Student: One tyrosine on a helix of the sulfur reduction protein DsrE has nanobody side chains gathered all around it. How does the interface fit together?

The target is: MGKITIGAFPGLVGSLSLDFAVKLSEAAVKKGHSVDFWVSSNGTMLSKKGQRAFKDYSVLYKTLEELFKTGRFQACACEACAEARGYHKEDTMDGWIRKSMDWYLASCYNADRVLLIGGE

The starting nanobody is: QLQLVESGGGLVQPGGSLRLSCEASGFTFSDYLMGWYRQAPGKQRELVAFIDSDGRPFYADSVKGRFTISRDNAKNTVYLQMNSLRPEDTAIYYCAKIELDRYFNFGEIRKYWGKGTPVTVSS

Computed backbone of the complex, before any changes:
Amino acid sequence: MGKITIGAFPGLVGSLSLDFAVKLSEAAVKKGHSVDFWVSSNGTMLSKKGQRAFKDYSVLYKTLEELFKTGRFQACACEACAEARGYHKEDTMDGWIRKSMDWYLASCYNADRVLLIGGE
Amino acid sequence: QLQLVESGGGLVQPGGSLRLSCEASGFTFSDYLMGWYRQAPGKQRELVAFIDSDGRPFYADSVKGRFTISRDNAKNTVYLQMNSLRPEDTAIYYCAKIELDRYFNFGEIRKYWGKGTPVTVSS
């Protein structure tokens, strides 16, 4: 129905903002929207493979795996931000795009709505 | 009554060039971000390039280095110079006035479209 771009900067630990962003994306896709999902800064850790479920920790990677299967969800991590944090391309979860901020800008101007989720 | 009138499209061979023009009326042209989008048959309309009120351009990855967007505020006109054209550039090209309405961390992006000008790149 519509196209939404969501940008998120918080890390996986110490904030529920990434949880919100991923759950919002899931809800939007279920309502028939397309979602472009951008992470930069500490949010790039969401793109890292090898995350492990613990009883009290987020399992967002599982939700992302299902979102990628829908065909209505694309996720991109800032290449420079990820590399600066030691998250190399071979460390990236399947389905993620690694691009510069230009991807995010193009996504925003192709969207109907944009949302920026910041944090500490 | 906002009007955007595109011109300059046509049939061209691969490797050729075209210059698209979009003449705007019904708003203060110099205040707004302007863009070029394209829609190939069976595909969604996609951003090609935009240019802000200060003349700063942005290009989609697929056209970087081949296309140049510019504006002439005295003539209320935005241009797209398309060089090194490829068959995958075949589309209807639309001029757009782009409005970003922002409230805190939300944004709505509205696009006001012209009628489009067809571009065909074929050998």

Tutor: The structures and the effects on binding are all computed, not measured. Numbering runs sequentially along each chain, not by an antibody scheme. That tyrosine is the target's Tyr109, and binder residues Leu33, Phe50, Ile98 and Ile109 lie against it. The binder's Phe58 rests on the same helix, while its CDR3 loop pairs backbone to backbone with target Asp112, Val114 and Leu116. Each mutant is compared with the parent sequence, meaning the best design so far.

Student: The binder's Leu100, in CDR3, has no steady contact with the target. Is Leu100Glu predicted to bind worse than the parent sequence?

Tutor: No, far better, and it is carried forward. Glu100 lies against target Tyr109 and hydrogen bonds to it. A carboxylate can accept a hydrogen bond from a tyrosine hydroxyl, which leucine cannot, and that probably explains the gain.

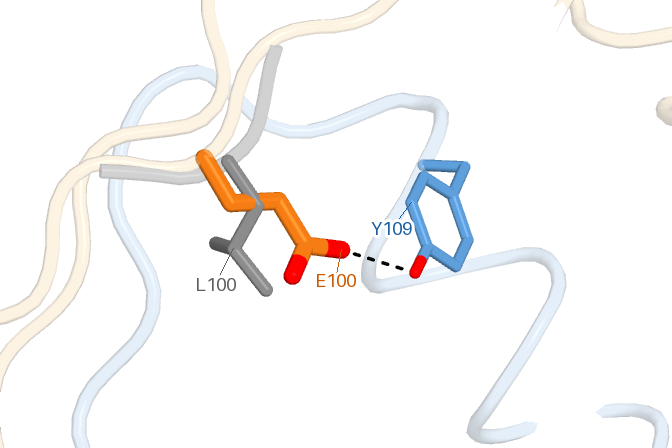
Leu100Glu beside target Tyr109, with the old side chain gray, the new one orange and the target's residues blue. In every panel, a dashed line is a polar contact in that particular model; only those that persist from model to model count as bonds in the text.

Student: Suppose Glu100Ser replaces that glutamate, with its bond to target Tyr109. Would that be an upgrade?

Tutor: No, a large predicted downgrade, so Glu100 stays. The mutant cannot be placed reliably on the target. Serine can hydrogen bond too, but it is uncharged and may be too short to reach the tyrosine.

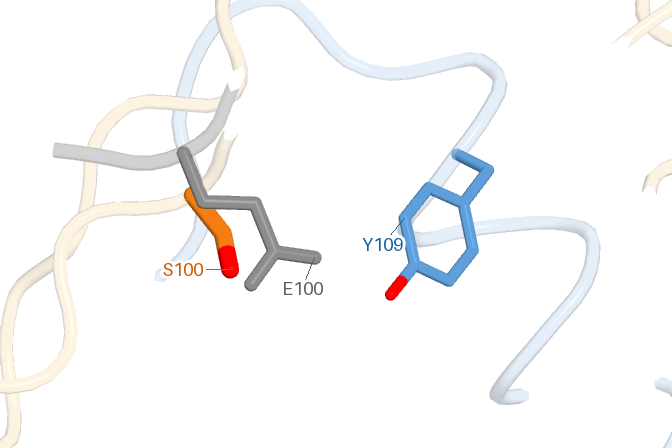
Glu100Ser beside target Tyr109.

Student: Binder Gly107 pairs with the backbone of target Val114, and binder Lys111 bonds to the backbone of target Ala111. True or false: Gly107Thr with Lys111Arg would favor binding.

Tutor: True in the predictions, and both join the parent sequence. Thr107 keeps the backbone pairing. Arg111 bonds to the target backbone at both Tyr109 and Ala111, and forms a salt bridge with target Asp112. Arginine's broad, charged tip can serve several partners, and threonine suits an extended strand, so either mutation could be responsible.

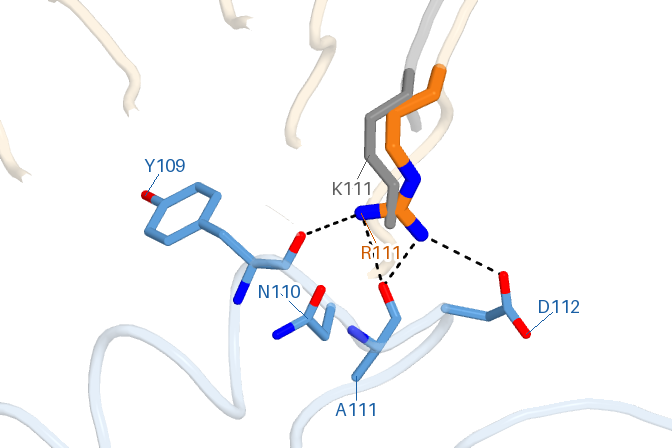
Lys111Arg with target Tyr109, Asn110, Ala111 and Asp112.

Student: Binder Leu33, in CDR1, touches target Tyr109, while binder Thr107 has only its backbone bond to target Val114. Any binding benefit from Leu33Ala with Thr107Tyr?

Tutor: None. The pair is a predicted liability and is dropped. Tyr107 keeps the bond and lies across target Val114 and Leu116, but Ala33 loses steady contact. Uncovering part of Tyr109 may cost more than the new ring supplies, though the two effects aren't separated.

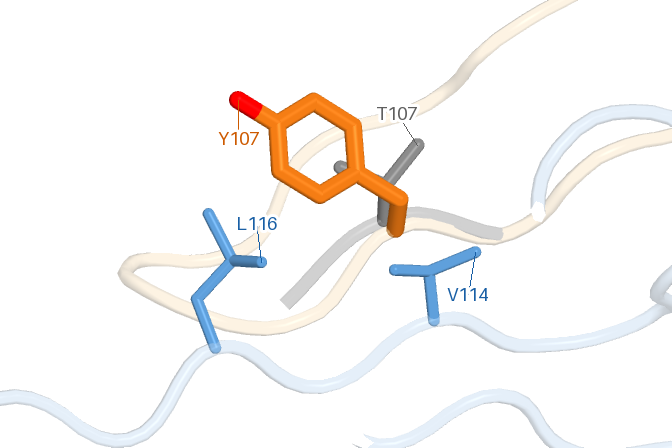
Thr107Tyr with target Val114 and Leu116.

Student: Leu33Ile alters that same neighbor of Tyr109, and Glu108Gln alters a CDR3 residue that leans on target Arg113 and forms a salt bridge with it. Together, do they make binding tighter or looser?

Tutor: Neither; predicted binding is about the same, and the parent sequence stands. Ile33 still touches Tyr109, and Gln108 rests on Arg113 without the salt bridge. That suggests the charge pair is dispensable, unless the isoleucine compensates.

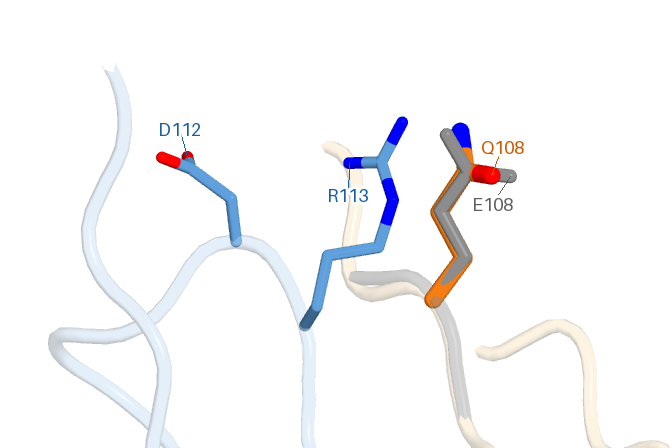
Glu108Gln with target Asp112 and Arg113.

Student: In the parent sequence, CDR3's Phe106 sits against target Arg113 and Leu115. Is binding diminished by Phe106Asp?

Tutor: Yes, greatly diminished in the prediction, and the mutation is discarded. No dependable bound arrangement emerges. Leu115 and the hydrocarbon stem of Arg113 probably need a nonpolar partner, and a short, charged aspartate serves poorly despite the positive charge nearby.

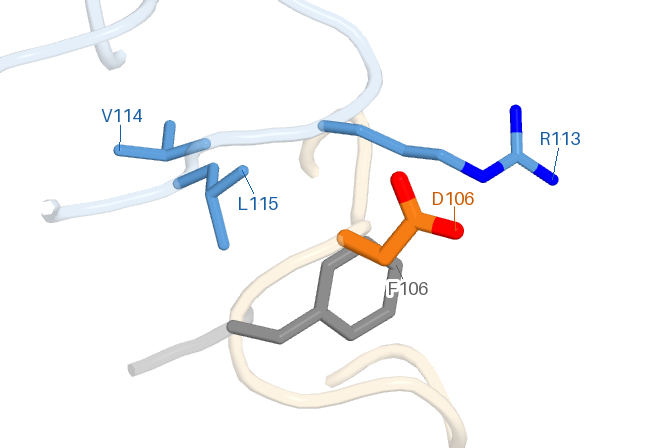
Phe106Asp laid onto the earlier design's pose, with target Arg113, Val114 and Leu115.

Student: The binder's framework residue Phe58 covers target Asp102, Leu105 and Ala106, and its Ile98 touches target Tyr109. Is the mutant with Phe58Arg and Ile98Leu worse at binding?

Tutor: Yes, it is predicted to be far worse, so neither is kept. Leu98 still touches Tyr109. Arg58 gains a salt bridge with Asp102 and stays on Leu105, but no longer lies against Asp102 or Ala106. A charge pair may be a poor trade for a ring covering the helix, although Leu98 could share the blame.

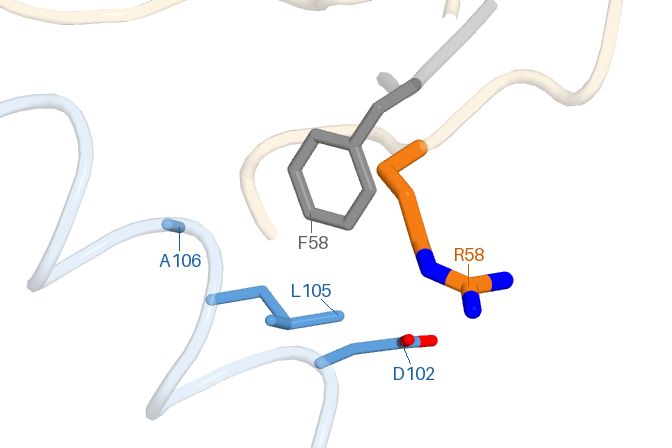
Phe58Arg with target Asp102, Leu105 and Ala106.

Student: Suppose Leu33Tyr changes the leucine on target Tyr109, and Phe106Glu changes the ring on target Arg113 and Leu115. An upgrade?

Tutor: No, a large computed downgrade, and the parent sequence stays. The modelled complex is too uncertain to read contacts from. The result echoes Phe106Asp, so an acid at binder position 106 is the likely problem, but a bulky Tyr33 could also hurt.

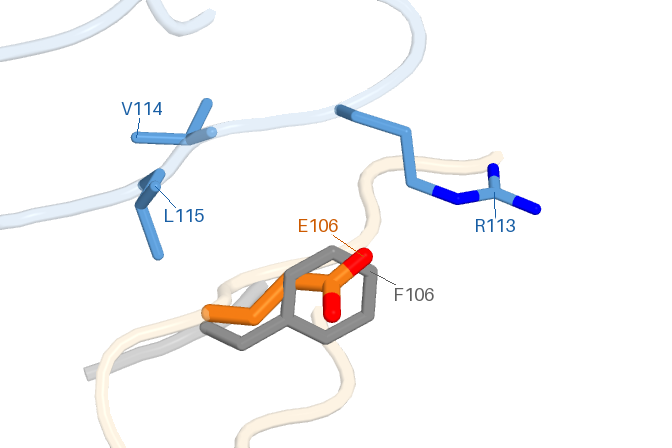
Phe106Glu with target Arg113, Val114 and Leu115.

Student: Binder Tyr103, in CDR3, makes no lasting target contact. True or false: Tyr103Pro, together with Phe106Leu at that same Arg113 and Leu115 patch, would favor binding.

Tutor: False; the pair is predicted to disfavor binding and is set aside. Leu106 touches both target residues and Pro103 touches nothing steadily. Binder Ile109 gains contact with target Val114, but binder Asn105 loses its hydrogen bonds to target Leu116. Proline restricts the backbone and might bend the loop away there.

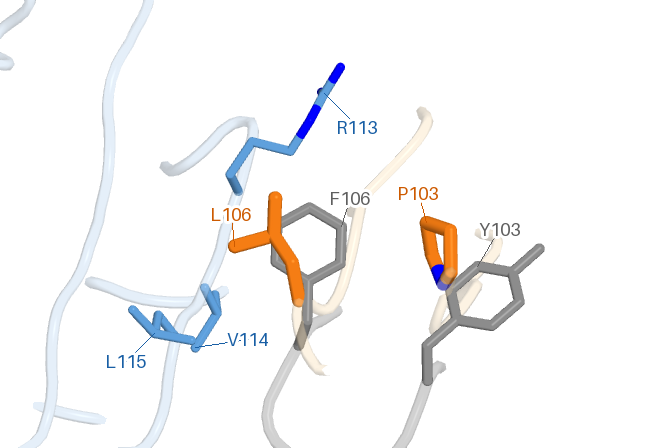
Phe106Leu and Tyr103Pro with target Arg113, Val114 and Leu115.

Student: Any benefit from Phe106Leu alone, replacing the ring on target Arg113 and Leu115?

Tutor: Yes, a predicted benefit, and it enters the parent sequence. Leucine touches the same residues, so the contacts don't explain the gain; perhaps it fits more comfortably. This also points to Tyr103Pro as the harmful part of the previous mutant.

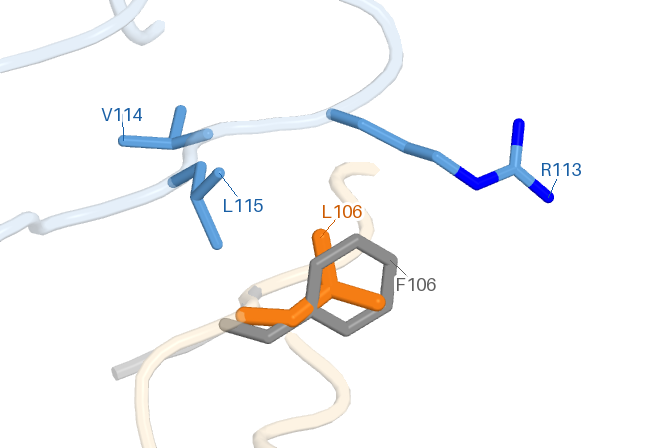
Phe106Leu with target Arg113, Val114 and Leu115.

Student: Binder Arg111 holds the target backbone at Tyr109 and Ala111 and pairs with target Asp112. Does Arg111His bind more tightly or more loosely?

Tutor: Far more loosely, by prediction, so arginine remains. There is no trustworthy placement for this mutant. Histidine is shorter and mostly neutral, so it probably can neither span those partners nor replace the charge.

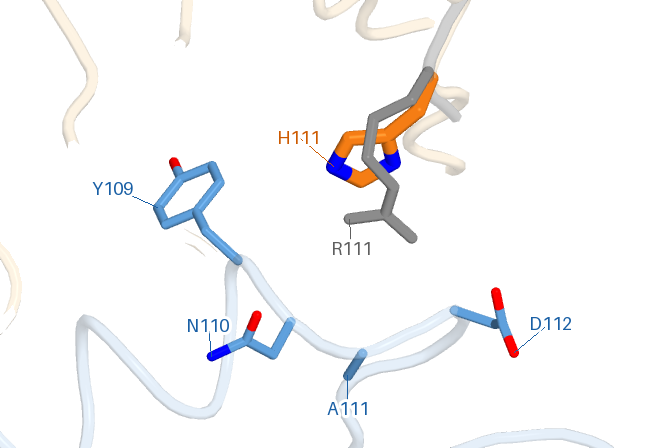
Arg111His laid onto the earlier design's pose, with target Tyr109, Asn110, Ala111 and Asp112.

Student: The binder's framework Phe50 now touches target Leu105 and Tyr109. Is binding diminished by Phe50Ile?

Tutor: No, predicted binding is about level, and the parent sequence is unchanged. Ile50 keeps Tyr109 but loses Leu105, and binder Arg111 loses its salt bridge with target Asp112. Nonpolar contact with the tyrosine may be what matters most at this position.

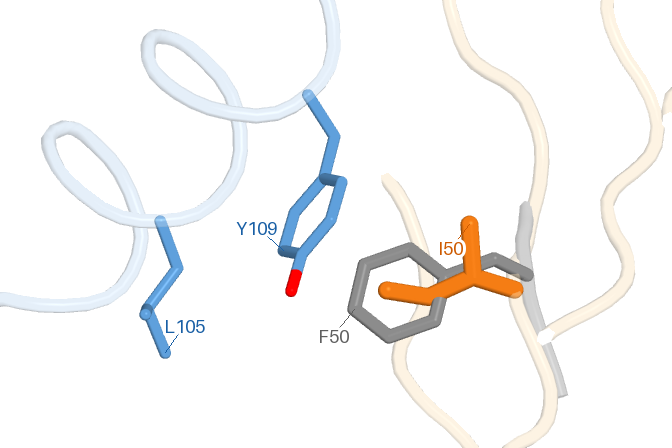
Phe50Ile with target Leu105 and Tyr109.

Student: Take Leu33Lys, at the contact with target Tyr109, plus Thr107Tyr, at the backbone bond to target Val114. Is that worse than the parent sequence?

Tutor: No, they're computed to be comparable, and neither mutation is adopted. Lys33 still lies on Tyr109. Tyr107 keeps the bond and touches target Leu116, while binder Ile109 picks up Val114. Since Ala33 fares worse alongside the same Tyr107, lysine's long hydrocarbon stem probably stands in for leucine where alanine cannot.

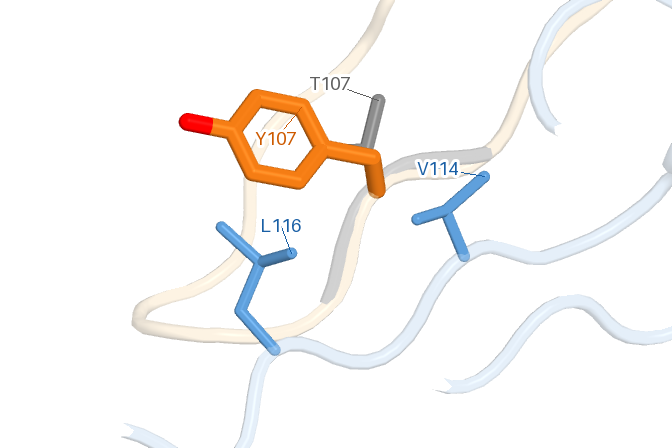
Thr107Tyr with target Val114 and Leu116.

Student: Binder Phe58 covers target Asp102, Leu105 and Ala106, and binder Asn105 bonds to the backbone of target Leu116 through both backbone and side chain. Would Phe58Tyr with Asn105Gln be an upgrade?

Tutor: No, a large predicted downgrade, and both are dropped. Tyr58 touches only target Leu105, and Gln105 keeps only the backbone pairing. Binder Arg111 shifts a backbone bond from target Tyr109 to Asn110, and binder Asp61 leaves target Asp102 for a salt bridge with target Lys99. An added hydroxyl or a longer amide may upset a close fit, but the blame can't be divided.

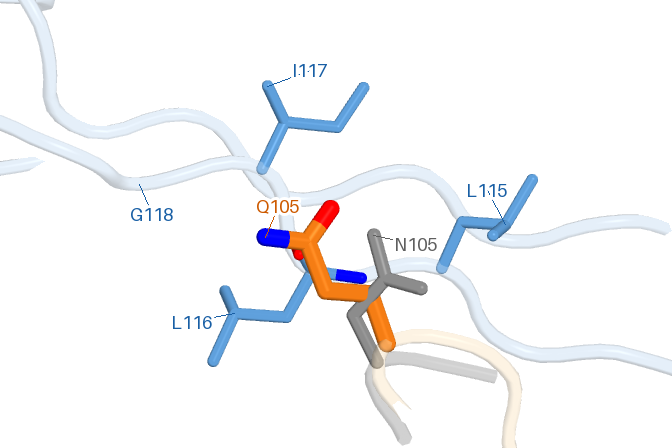
Asn105Gln with target Leu115, Leu116, Ile117 and Gly118.

Student: Binder Ile98, in CDR3, rests against target Tyr109. True or false: Ile98Val would favor binding.

Tutor: False; predicted binding is essentially unaffected, and Ile98 stays. Valine still reaches Tyr109, though binder Ile109 loses its contact with that residue. A slightly smaller branched side chain seems sufficient.

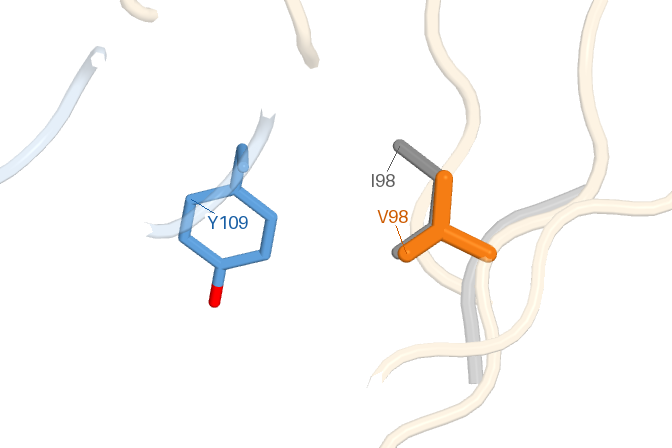
Ile98Val beside target Tyr109.

Student: Binder Thr107 meets target Val114 only through its backbone. Any benefit from Thr107Ser?

Tutor: None. It's a predicted liability and isn't kept. The backbone bond survives and binder Asp61 gains a salt bridge with target Lys99, but binder Glu100 and Ile109 no longer press against target Tyr109. Threonine's branch at the beta carbon favors an extended backbone, so removing it may loosen the loop.

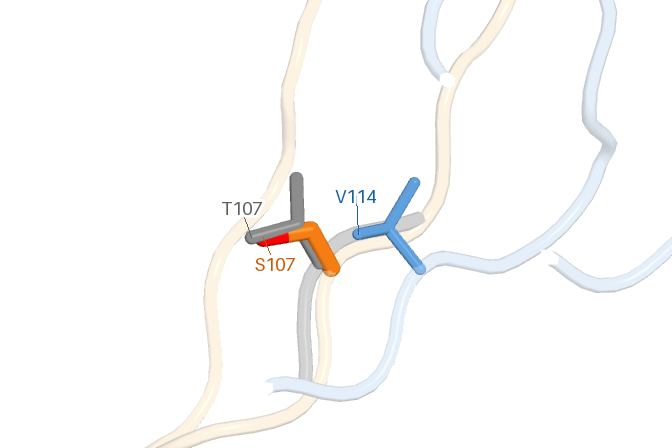
Thr107Ser beside target Val114.

Student: Asn105Gly removes the side chain bonded to target Leu116, and Thr107Tyr changes the residue paired with target Val114. Does that mutant bind more tightly or more loosely?

Tutor: More loosely in the model, so the parent sequence holds. Both backbone pairings persist, but the asparagine's side-chain bond is gone. Tyr107 lies on Val114 and Leu116, and binder Ile109 moves from target Tyr109 to Val114. The missing bond and glycine's flexibility are plausible causes, though neither mutation is tested alone.

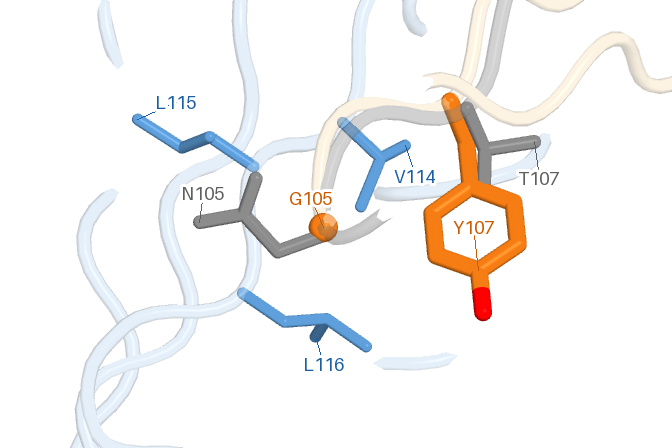
Thr107Tyr and Asn105Gly with target Val114, Leu115 and Leu116.

Student: At that same backbone contact with target Val114, is binding diminished by Thr107Ile?

Tutor: No, it is expected to be about the same, and Thr107 stays. The backbone bond is unchanged. Isoleucine shares threonine's branching while serine shares its hydroxyl, so shape appears to matter more than polarity.

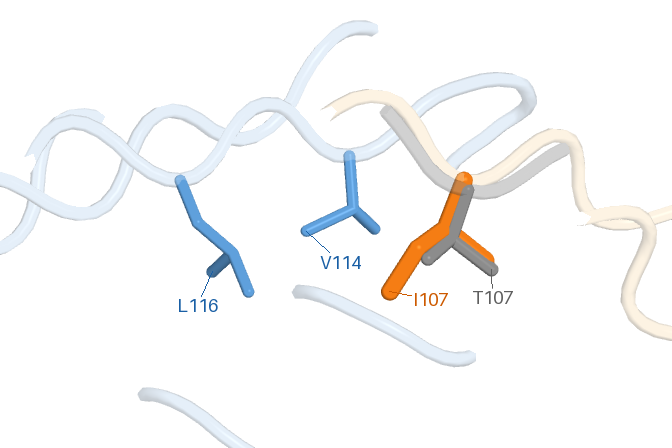
Thr107Ile with target Val114 and Leu116.

Student: Which design comes out best overall?

Tutor: The one carrying Leu100Glu, Phe106Leu, Gly107Thr and Lys111Arg. It is predicted to bind far better than the start, with a confidently modelled interface.

Its sequence is: QLQLVESGGGLVQPGGSLRLSCEASGFTFSDYLMGWYRQAPGKQRELVAFIDSDGRPFYADSVKGRFTISRDNAKNTVYLQMNSLRPEDTAIYYCAKIEEDRYFNLTEIRRYWGKGTPVTVSS

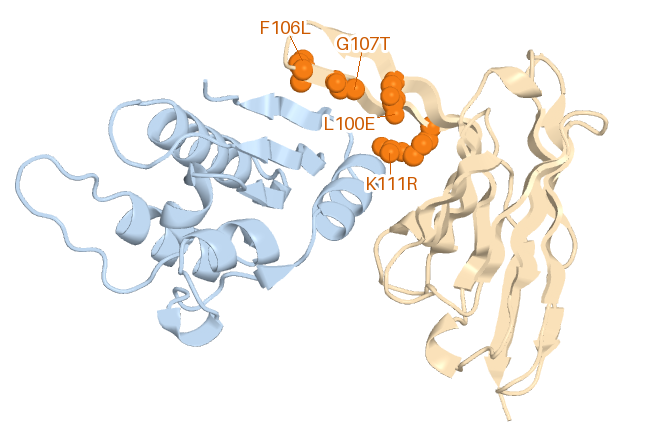
The whole final complex, with the target pale blue, the binder pale orange and the side chains that differ from the start as orange spheres.

Student: So what does this target want from a binder?

Tutor: The predictions favor surrounding target Tyr109 with hydrocarbon from binder positions 33, 50, 98 and 109, with some latitude in shape at the first three, and giving it a hydrogen bond from Glu100. They favor Arg111 reaching the target backbone at the end of the helix, and keeping Phe58 on the helix face.

Along the target strand, they favor an extended CDR3 with Asn105 bonding to target Leu116, a nonpolar residue at 106, preferably leucine, and a beta-branched one at 107. The charge at binder position 108 seems optional.

In the binder, they disfavor an acid at 106, serine at 100 or 107, histidine at 111 and proline at 103. Shrinking Leu33 to alanine or replacing Phe58 or Asn105 also looks risky, though that evidence comes only from paired mutations.